Designing a minibinder against a carboxymuconolactone decarboxylase family protein

The target is a carboxymuconolactone decarboxylase family protein from Balneatrix alpica. The site spans several of its helices, a loop near its N-terminus and its C-terminal tail, mixing aromatic and aliphatic side chains with many polar ones, especially glutamines.

Target sequence: MSRFPYQQLFNSLLTPLVQLEQQLQQCSQAHPQLSFSLLELIRYRVSSLNGCAFCIDMHSKEARHHGESEQRLYGTQVWRDTPYYSALECAALEWAEALTLTEGRVDDETYQRVAAHFPGESLVHLSLAITAINSWNRLERAFKSPVGGYQVGSLG

The starting binder has 75 residues: SRLMRIAREELDRLDSPQEQIRLMQDFFLAAMTRGDDDDAAELARIMKRFANENRDGISPSDRFYVNMITFFFNQ

Computed backbone of the complex, before any changes:
Amino acid sequence: MSRFPYQQLFNSLLTPLVQLEQQLQQCSQAHPQLSFSLLELIRYRVSSLNGCAFCIDMHSKEARHHGESEQRLYGTQVWRDTPYYSALECAALEWAEALTLTEGRVDDETYQRVAAHFPGESLVHLSLAITAINSWNRLERAFKSPVGGYQVGSLG
Amino acid sequence: SRLMRIAREELDRLDSPQEQIRLMQDFFLAAMTRGDDDDAAELARIMKRFANENRDGISPSDRFYVNMITFFFNQ
Repeated sequence: MSRFPYQQLFNSLLTPLVQLEQQLQQCSQAHPQLSFSLLELIRYRVSSLNGCAFCIDMHSKEARHHGESEQRLYGTQVWRDTPYYSALECAALEWAEALTLTEGRVDDETYQRVAAHFPGESLVHLSLAITAINSWNRLERAFKSPVGGYQVGSLG
Repeated sequence: SRLMRIAREELDRLDSPQEQIRLMQDFFLAAMTRGDDDDAAELARIMKRFANENRDGISPSDRFYVNMITFFFNQ
């Protein structure tokens, strides 16, 4: 049974989330370490953590289109035990887990490790990007958009 | 419409696809905020076509944003 097609409200109730995405995109050039590749890796990992089928499909397609390897996507589940990620990427993955998994606190040691790679405003940017994908994940889990129809623009 | 006329004039002043797609996004958001569904729909079509035709001049983030918003807007 299909649920309410909440995306019909994209140009009304959902507009604030669209504005957030635009703001994050517009500010991205100020922080070169927050590359599209890194952010798609994070969006994929967070979507996996939250069990969002639509977002897993969408962000894996986007990452792969931009050159991300399958092994790196598969490895996000076990990133601590694989050699696929830079220190910067590991810090971002750790932060994504810290802000997505709600058990326990975000302790000072975690903050310091992550802030070393994403100082100042860049950490706020990363944190807000993680918050944004969590919000989309929760909406998609609640309303279960049909999976598989998303097309990367250049292929469509 | 007046918004679309202004959008076309401002886009004509720009030489860079990257600047042009960013400005199209601003006008799209303005149309959405005003509730101008016809303008938003036209801007969505223009943005998607422009992004596809100018892939090498537009950042991956902007291509993703345009693809995402046009996909969801057309639902």

All structures and binding effects here are predicted by computer; none is measured in a laboratory. Each mutant is built on and compared with the incumbent, the best design so far. Mutations are always in the binder, whose helices 2, 3 and 4 face the target.

1. Problem: I only have budget for mutants that improve binding. Does D37N with Y65F and F73M qualify? Solution: It qualifies; predicted binding goes up. In helix 4, binder F65 gives up tyrosine's hydrogen bond to target Q22 but still lies against target E21, Q22 and Q25, and now reaches V18, a nonpolar partner suited to a plain ring. Binder M73 keeps its contacts with target F10 and N11, and binder N37 keeps the hydrogen bond to target N11. The mutations share the credit, and this mutant becomes the incumbent.

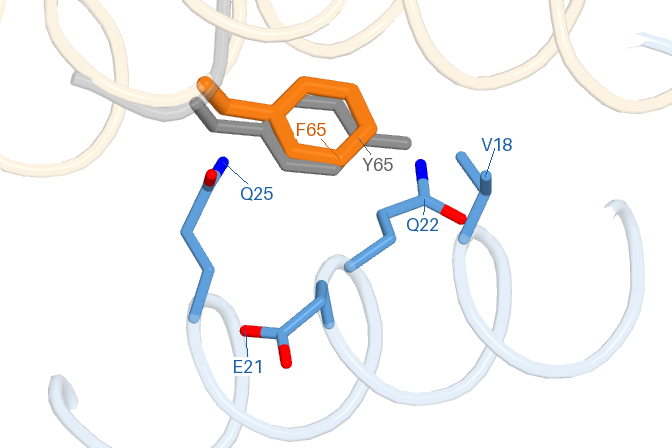
Y65F beside target V18, E21, Q22 and Q25, with the old side chain gray, the new one orange and target residues blue. Dashes in these pictures mark polar contacts in a single prediction; a bond that most other predictions lack is treated as absent in the text.

2. Problem: How would binding shift if the binder took on R63Q and F64Y? Solution: It would probably strengthen. In helix 4, binder R63 has no lasting contact, whereas Q63 rests against target H66. Binder Y64 keeps phenylalanine's partners, target F36, M58, H59 and E62, and adds R43; its hydroxyl plausibly suits this partly charged patch. Binder N67 also gains a hydrogen bond to target E62. Both mutations carry forward.

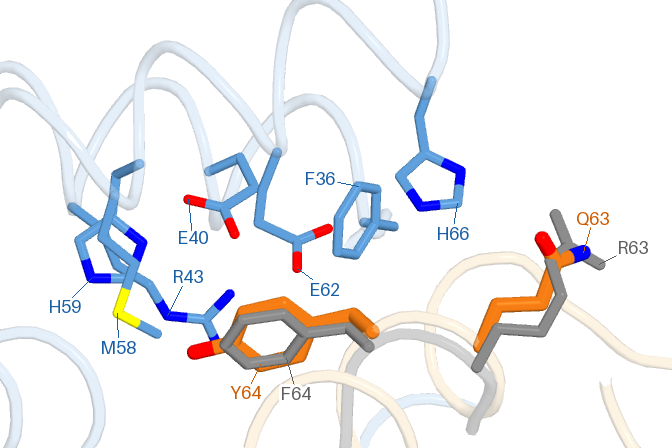
F64Y and R63Q with target F36, R43, M58, H59, E62 and H66.

3. Problem: In the model, do N67F, I69V and Q75E tighten or loosen the complex? Solution: They loosen it greatly. Binder N67, in helix 4, hydrogen-bonds to target E62, Y150 and the Q151 backbone. A phenyl ring can make none of these bonds and only meets target G153, a likely source of the loss. Binder V69 still touches target F10, but the terminal E75 loses target Q7. The incumbent stays.

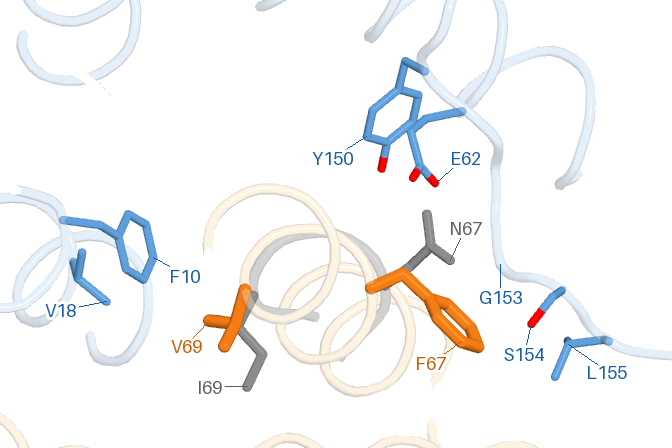
N67F and I69V with target F10, E62, Y150 and G153.

4. Problem: Do R22H, N67V and F72M favor or disfavor binding? Solution: They are predicted to disfavor it strongly. Binder V67 trades asparagine's hydrogen bonds for nonpolar contact with target Y150 and L155. Binder M72, in helix 4, keeps target Q7 and F10 and finds W136, but loses F54 and M58. Binder position 22 only grazes the target either way, so the helix 4 changes are the likelier causes. All three are dropped.

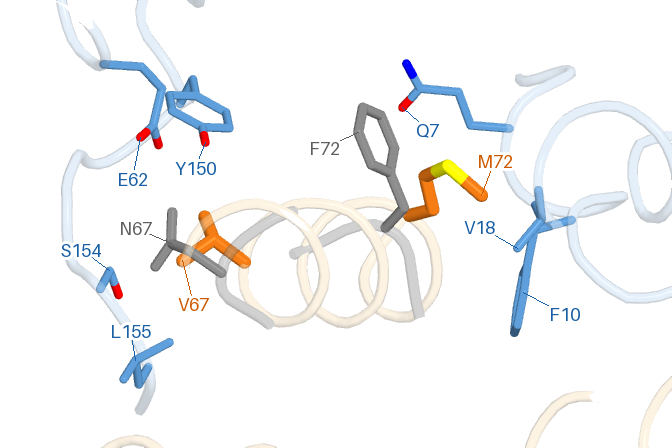
N67V and F72M with target Q7, F10, E62, Y150 and L155.

5. Problem: Is F28M with S61V and F72L a gain-of-affinity combination? Solution: No, predicted affinity falls sharply. Binder L72 holds target F10 and F54 but loses Q7 and M58, suggesting that this largely hydrophobic pocket needs the broad phenylalanine ring. Binder M28 loses a faint touch on target F10, while V61 gains firmer contact with target Q25 and F36. No single mutation is proven responsible, and the incumbent stands.

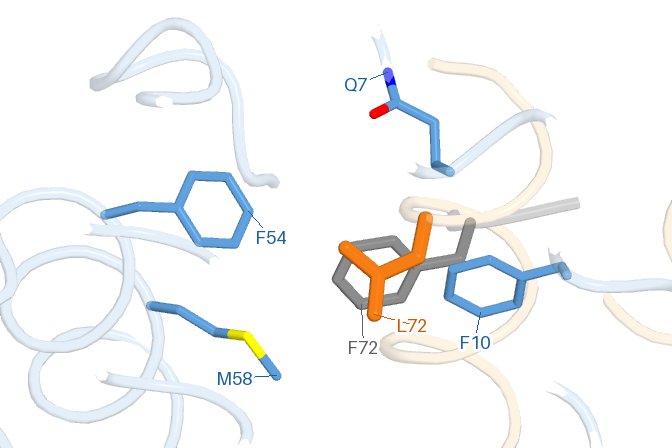
F72L with target Q7, F10, F54 and M58.

6. Problem: What happens to binding if we go with N67H? Solution: In the prediction, it improves. Binder H67 keeps the hydrogen bond to target E62, exchanges those to target Y150 and Q151 for one to the G153 backbone, and lies against E62, Y150 and V152. Histidine apparently succeeds by offering both polar atoms and a flat ring. Binder K48 and N52 also pick up the target's tail. This mutant is the new incumbent.

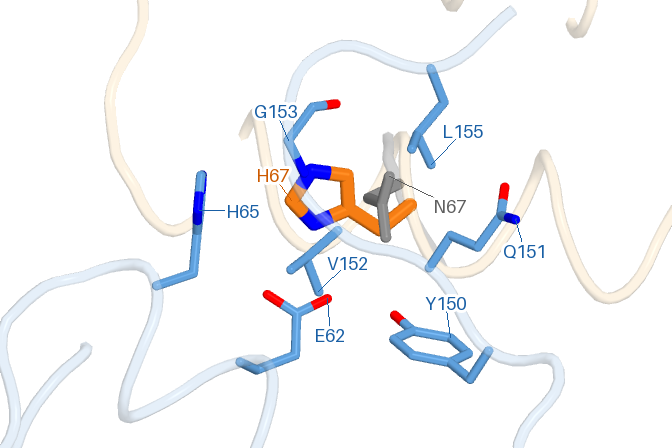
N67H with target E62, Y150, Q151, V152 and G153.

7. Problem: With a budget only for improvements, does D26E with Y64F qualify? Solution: It doesn't; predicted binding goes down. In helix 2, the longer binder E26 loses aspartate's hydrogen bond to target Q22. Binder F64 loses target E40 and R43, the charged residues that tyrosine reaches. This agrees with mutant 2 in favoring tyrosine, though neither tests it alone. The incumbent is kept.

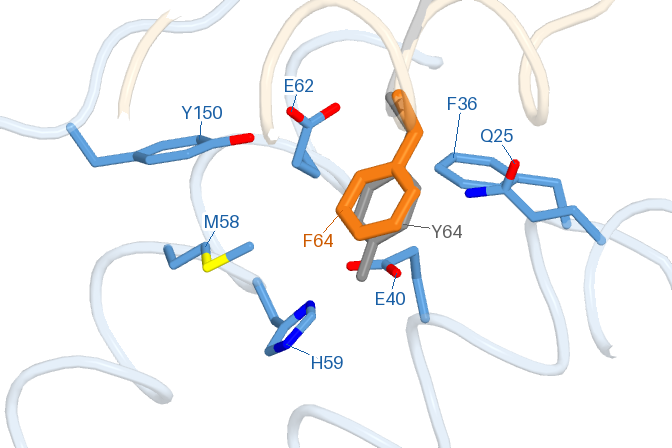
Y64F with target F36, E40, M58, H59 and E62.

8. Problem: How would binding shift with M32L, N37S and F65K? Solution: It would likely weaken drastically. The model cannot place this binder reliably, so its new contacts are unknown. In the incumbent, M32 covers target F10, N11, T15 and V18, N37 bonds to target N11, and F65 lies on target Q22 and Q25. Putting a charged lysine in place of that ring may be costly, but it cannot be singled out. Nothing carries forward.

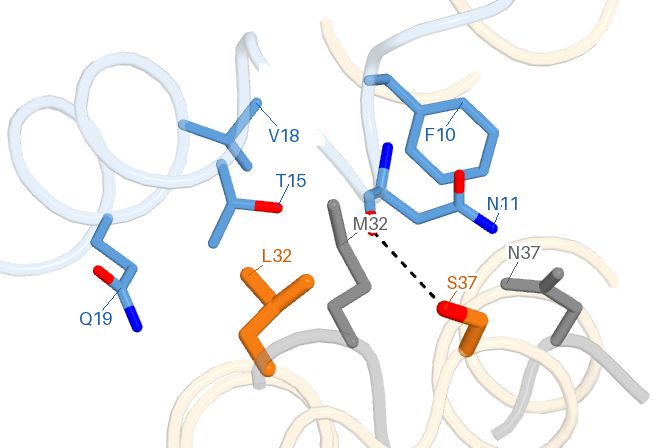
M32L and N37S with target F10, N11, T15 and V18.

9. Problem: Does M73Y tighten or loosen the modelled complex? Solution: It loosens it markedly. Binder Y73, late in helix 4, touches target F10 and N11 just as methionine does. Helix 2 suffers instead: binder F28 loses target F10, and binder L29 loses target V18 and Q19. A rigid, bulky ring may displace that helix where flexible methionine fits. M73 stays.

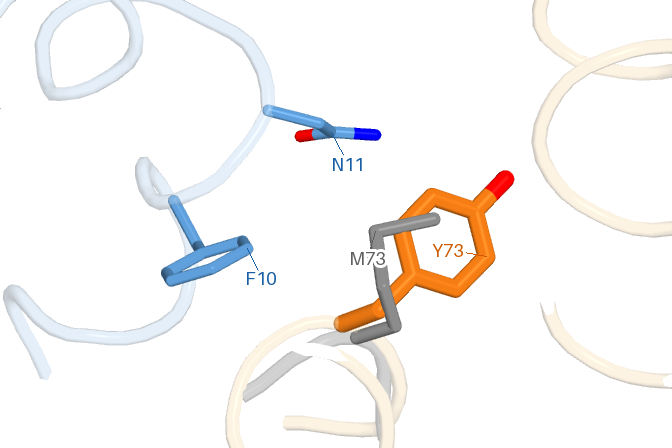
M73Y with target F10 and N11.

10. Problem: Comment on whether M32Y, F65L and F71Y favor binding. Solution: They heavily disfavor it in the model. Binder Y32 keeps methionine's partners and adds a hydrogen bond to the target F10 backbone. Binder L65 retains target Q22 and Q25, while Y71 retains target F54 and Y150 but loses G149. These small changes hardly explain the drop, though binder D26 and L29 also lose contacts, hinting that helix 2 shifts. The incumbent remains.

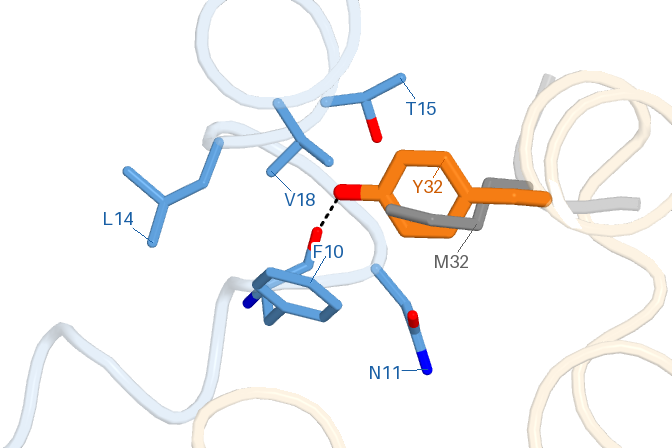
M32Y with target F10, N11, T15 and V18.

11. Problem: Is Q75M a gain-of-affinity mutation? Solution: No, predicted affinity is about the same. Binder Q75, the chain's last residue, touches target Q7 and Q8 and bonds to Q8 through its backbone. Methionine makes no lasting contact, so these interactions at the rim seem to contribute little. The incumbent keeps Q75.

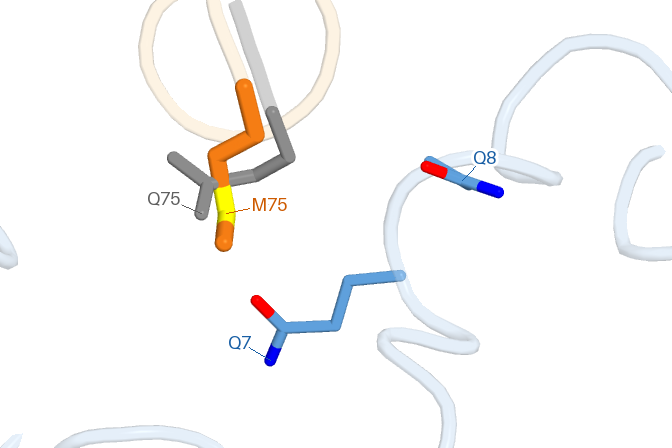
Q75M with target Q7 and Q8.

12. Problem: What happens to binding if we go with T33V and F71E? Solution: Predicted binding gets weaker. Binder V33, in helix 2, lacks the hydroxyl with which threonine can bond to target Q19. Binder E71, in helix 4, loses target G149 and sets a charge against the rings of target F54 and Y150, which probably prefer a nonpolar neighbor. Either could be responsible, and neither is kept.

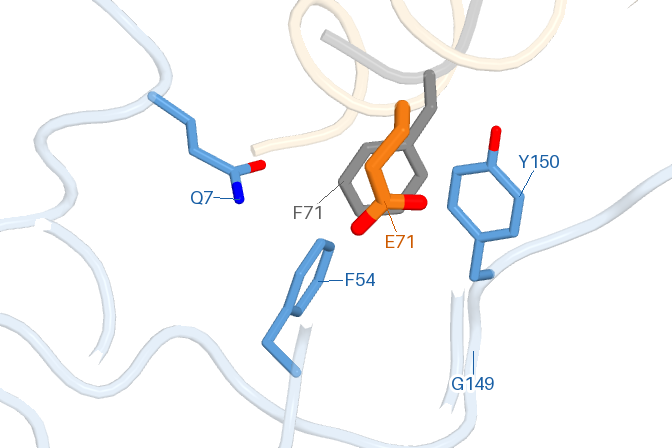
F71E with target F54, G149 and Y150.

13. Problem: I can only fund mutants that bind better. Does Q63Y with F65G qualify? Solution: It doesn't; predicted binding falls steeply, and no trustworthy arrangement of the complex emerges. Glycine removes the binder ring that covers target Q22 and Q25 and may destabilize helix 4. Tyrosine adds bulk where binder Q63 meets target H66. Both explanations are inferences, and the incumbent stays.

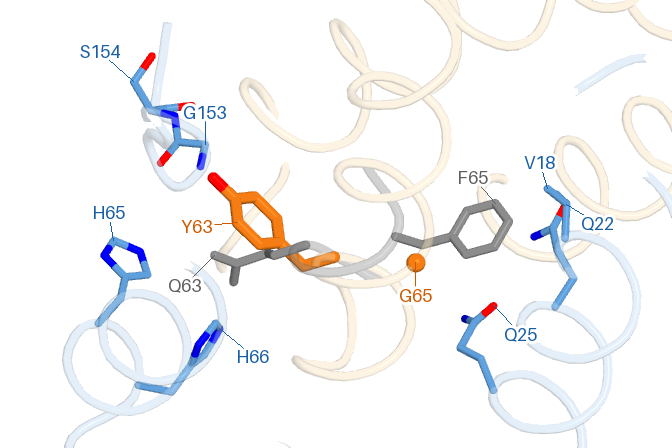
Q63Y and F65G with target Q22, Q25 and H66.

14. Problem: How would binding shift if the binder took on L29Y and K48L? Solution: It would likely weaken a great deal. Binder L29 nestles among target V18, Q19 and Q22, whereas tyrosine touches only Q19. Neighboring binder D26 and T33 lose their hydrogen bonds, as if the ring pries helix 2 away. In helix 3, binder L48 trades a bond to the target G156 backbone for contact with G153, S154 and L155. Both mutations are discarded.

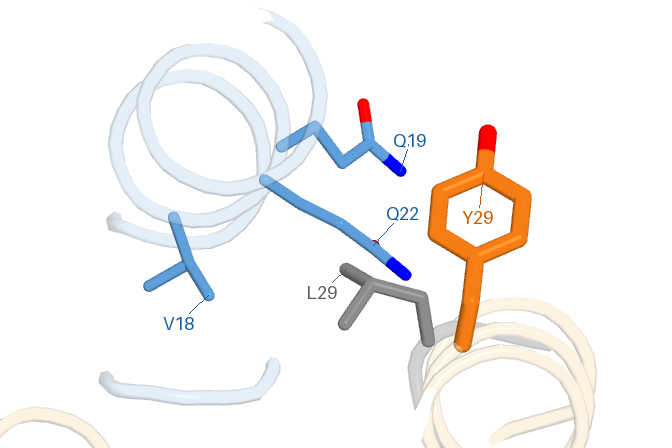
L29Y with target V18, Q19 and Q22.

15. Problem: In the model, does M32Q tighten or loosen the complex? Solution: Neither; it is essentially unchanged. Binder Q32 gives up nonpolar contact with target F10 and V18, still touches N11 and T15, and hydrogen-bonds to N11 and the F10 backbone. The polar gains seem to offset the lost packing. The incumbent retains M32.

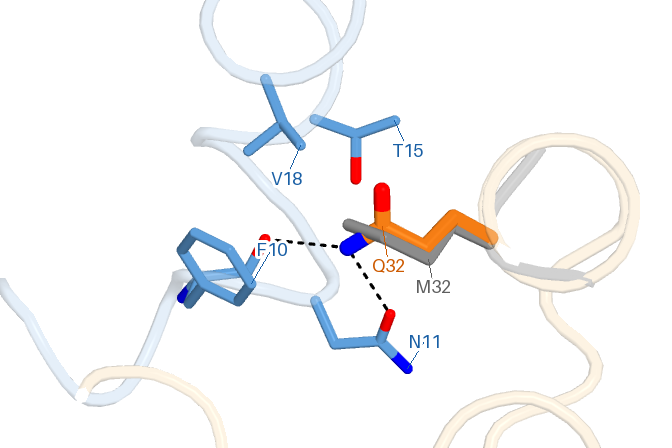
M32Q with target F10, N11, T15 and V18.

16. Problem: Do T33E, R55W and D62N favor or disfavor binding? Solution: They disfavor it, according to the prediction. Binder E33 and N62 preserve the hydrogen bonds to target Q19 and Q25, respectively. Binder W55, in helix 3, replaces arginine's bond to target S154 with contact against G153 and S154. Binder F28, L29 and K48 each lose a partner, but the contacts identify no clear cause. The incumbent holds.

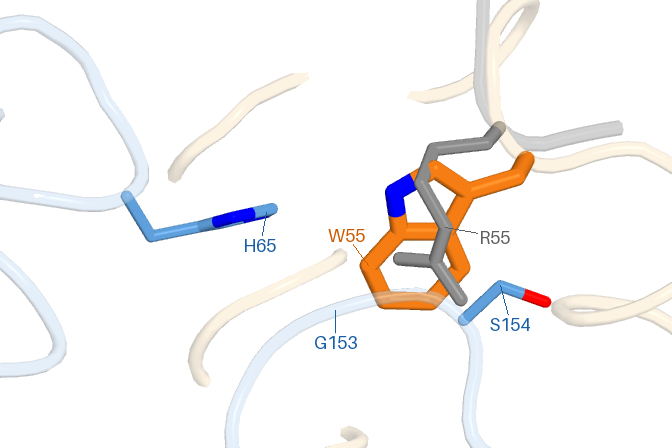
R55W with target H65, G153 and S154.

17. Problem: Is N37D with R55F a gain-of-affinity pair? Solution: No, computed affinity is roughly level. Binder D37 bonds to target N11 as asparagine does. Binder F55 gives up the bond to target S154 and leans on H65 and G153. Losing that bond, or placing a ring here, therefore seems unlikely by itself to explain mutant 16. Neither mutation is adopted.

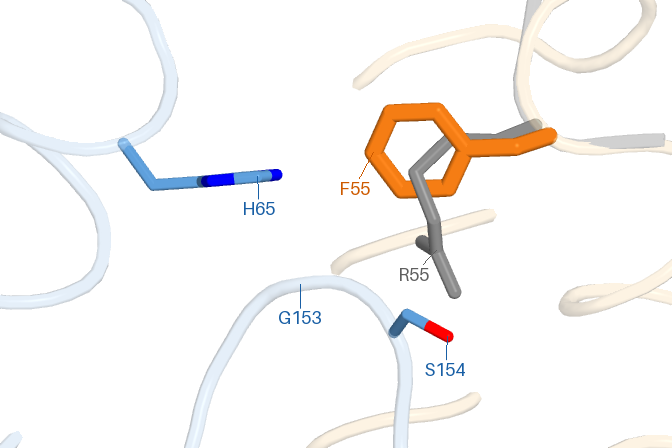
R55F with target H65, G153 and S154.

18. Problem: What happens to binding if we go with L29M and N52Y? Solution: Very little; the prediction is about unchanged. Binder M29 meets target V18, Q19 and Q22 as leucine does, suggesting that either aliphatic chain fits. Binder Y52, in helix 3, swaps a hydrogen bond to the target L155 backbone for broader contact with G153, S154 and L155. The incumbent stays.

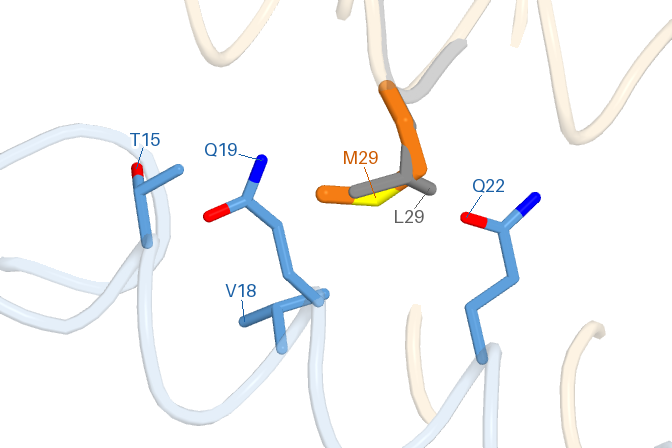
L29M with target V18, Q19 and Q22.

The best design overall is mutant 6, carrying D37N, R63Q, F64Y, Y65F, N67H and F73M. It is predicted to bind far better than the starting binder, with a confidently modelled interface.

Final sequence: SRLMRIAREELDRLDSPQEQIRLMQDFFLAAMTRGDNDDAAELARIMKRFANENRDGISPSDQYFVHMITFFMNQ

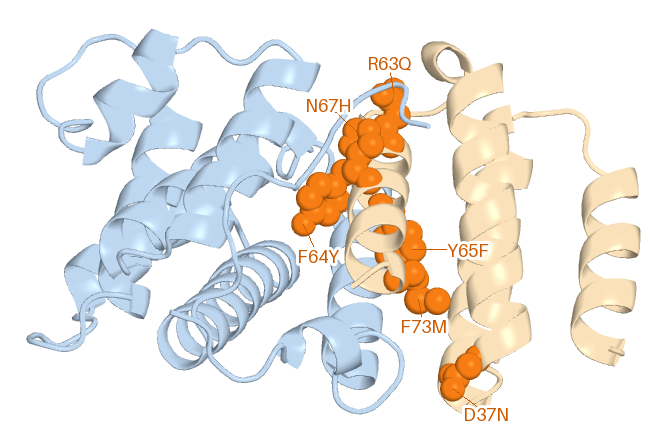
The whole final complex, with the target pale blue, the binder pale orange and side chains that differ from the start as orange spheres.

What does this target want from a binder? The predictions favor an interface carried by helix 4. Single mutations support histidine at binder position 67, bonding to target E62 and the tail backbone, and methionine over tyrosine at 73, beside target F10 and N11. Combined mutations point, less certainly, to tyrosine at binder position 64, reaching target E40 and R43, and to phenylalanine at 65 against target Q22 and Q25, at 71 against target F54 and Y150, and at 72 among target F10, F54 and M58.

In binder helix 2, the predictions favor leucine or methionine at 29, methionine or glutamine at 32, and hydrogen bonds from D26 and T33 to target Q22 and Q19. Binder positions 37, 52, 55 and 75 appear more tolerant. The changes to avoid, mostly judged in combination, are nonpolar residues at binder position 67, replacing the phenylalanines at 65, 71 or 72, and bulky tyrosines at 29, 32 or 73.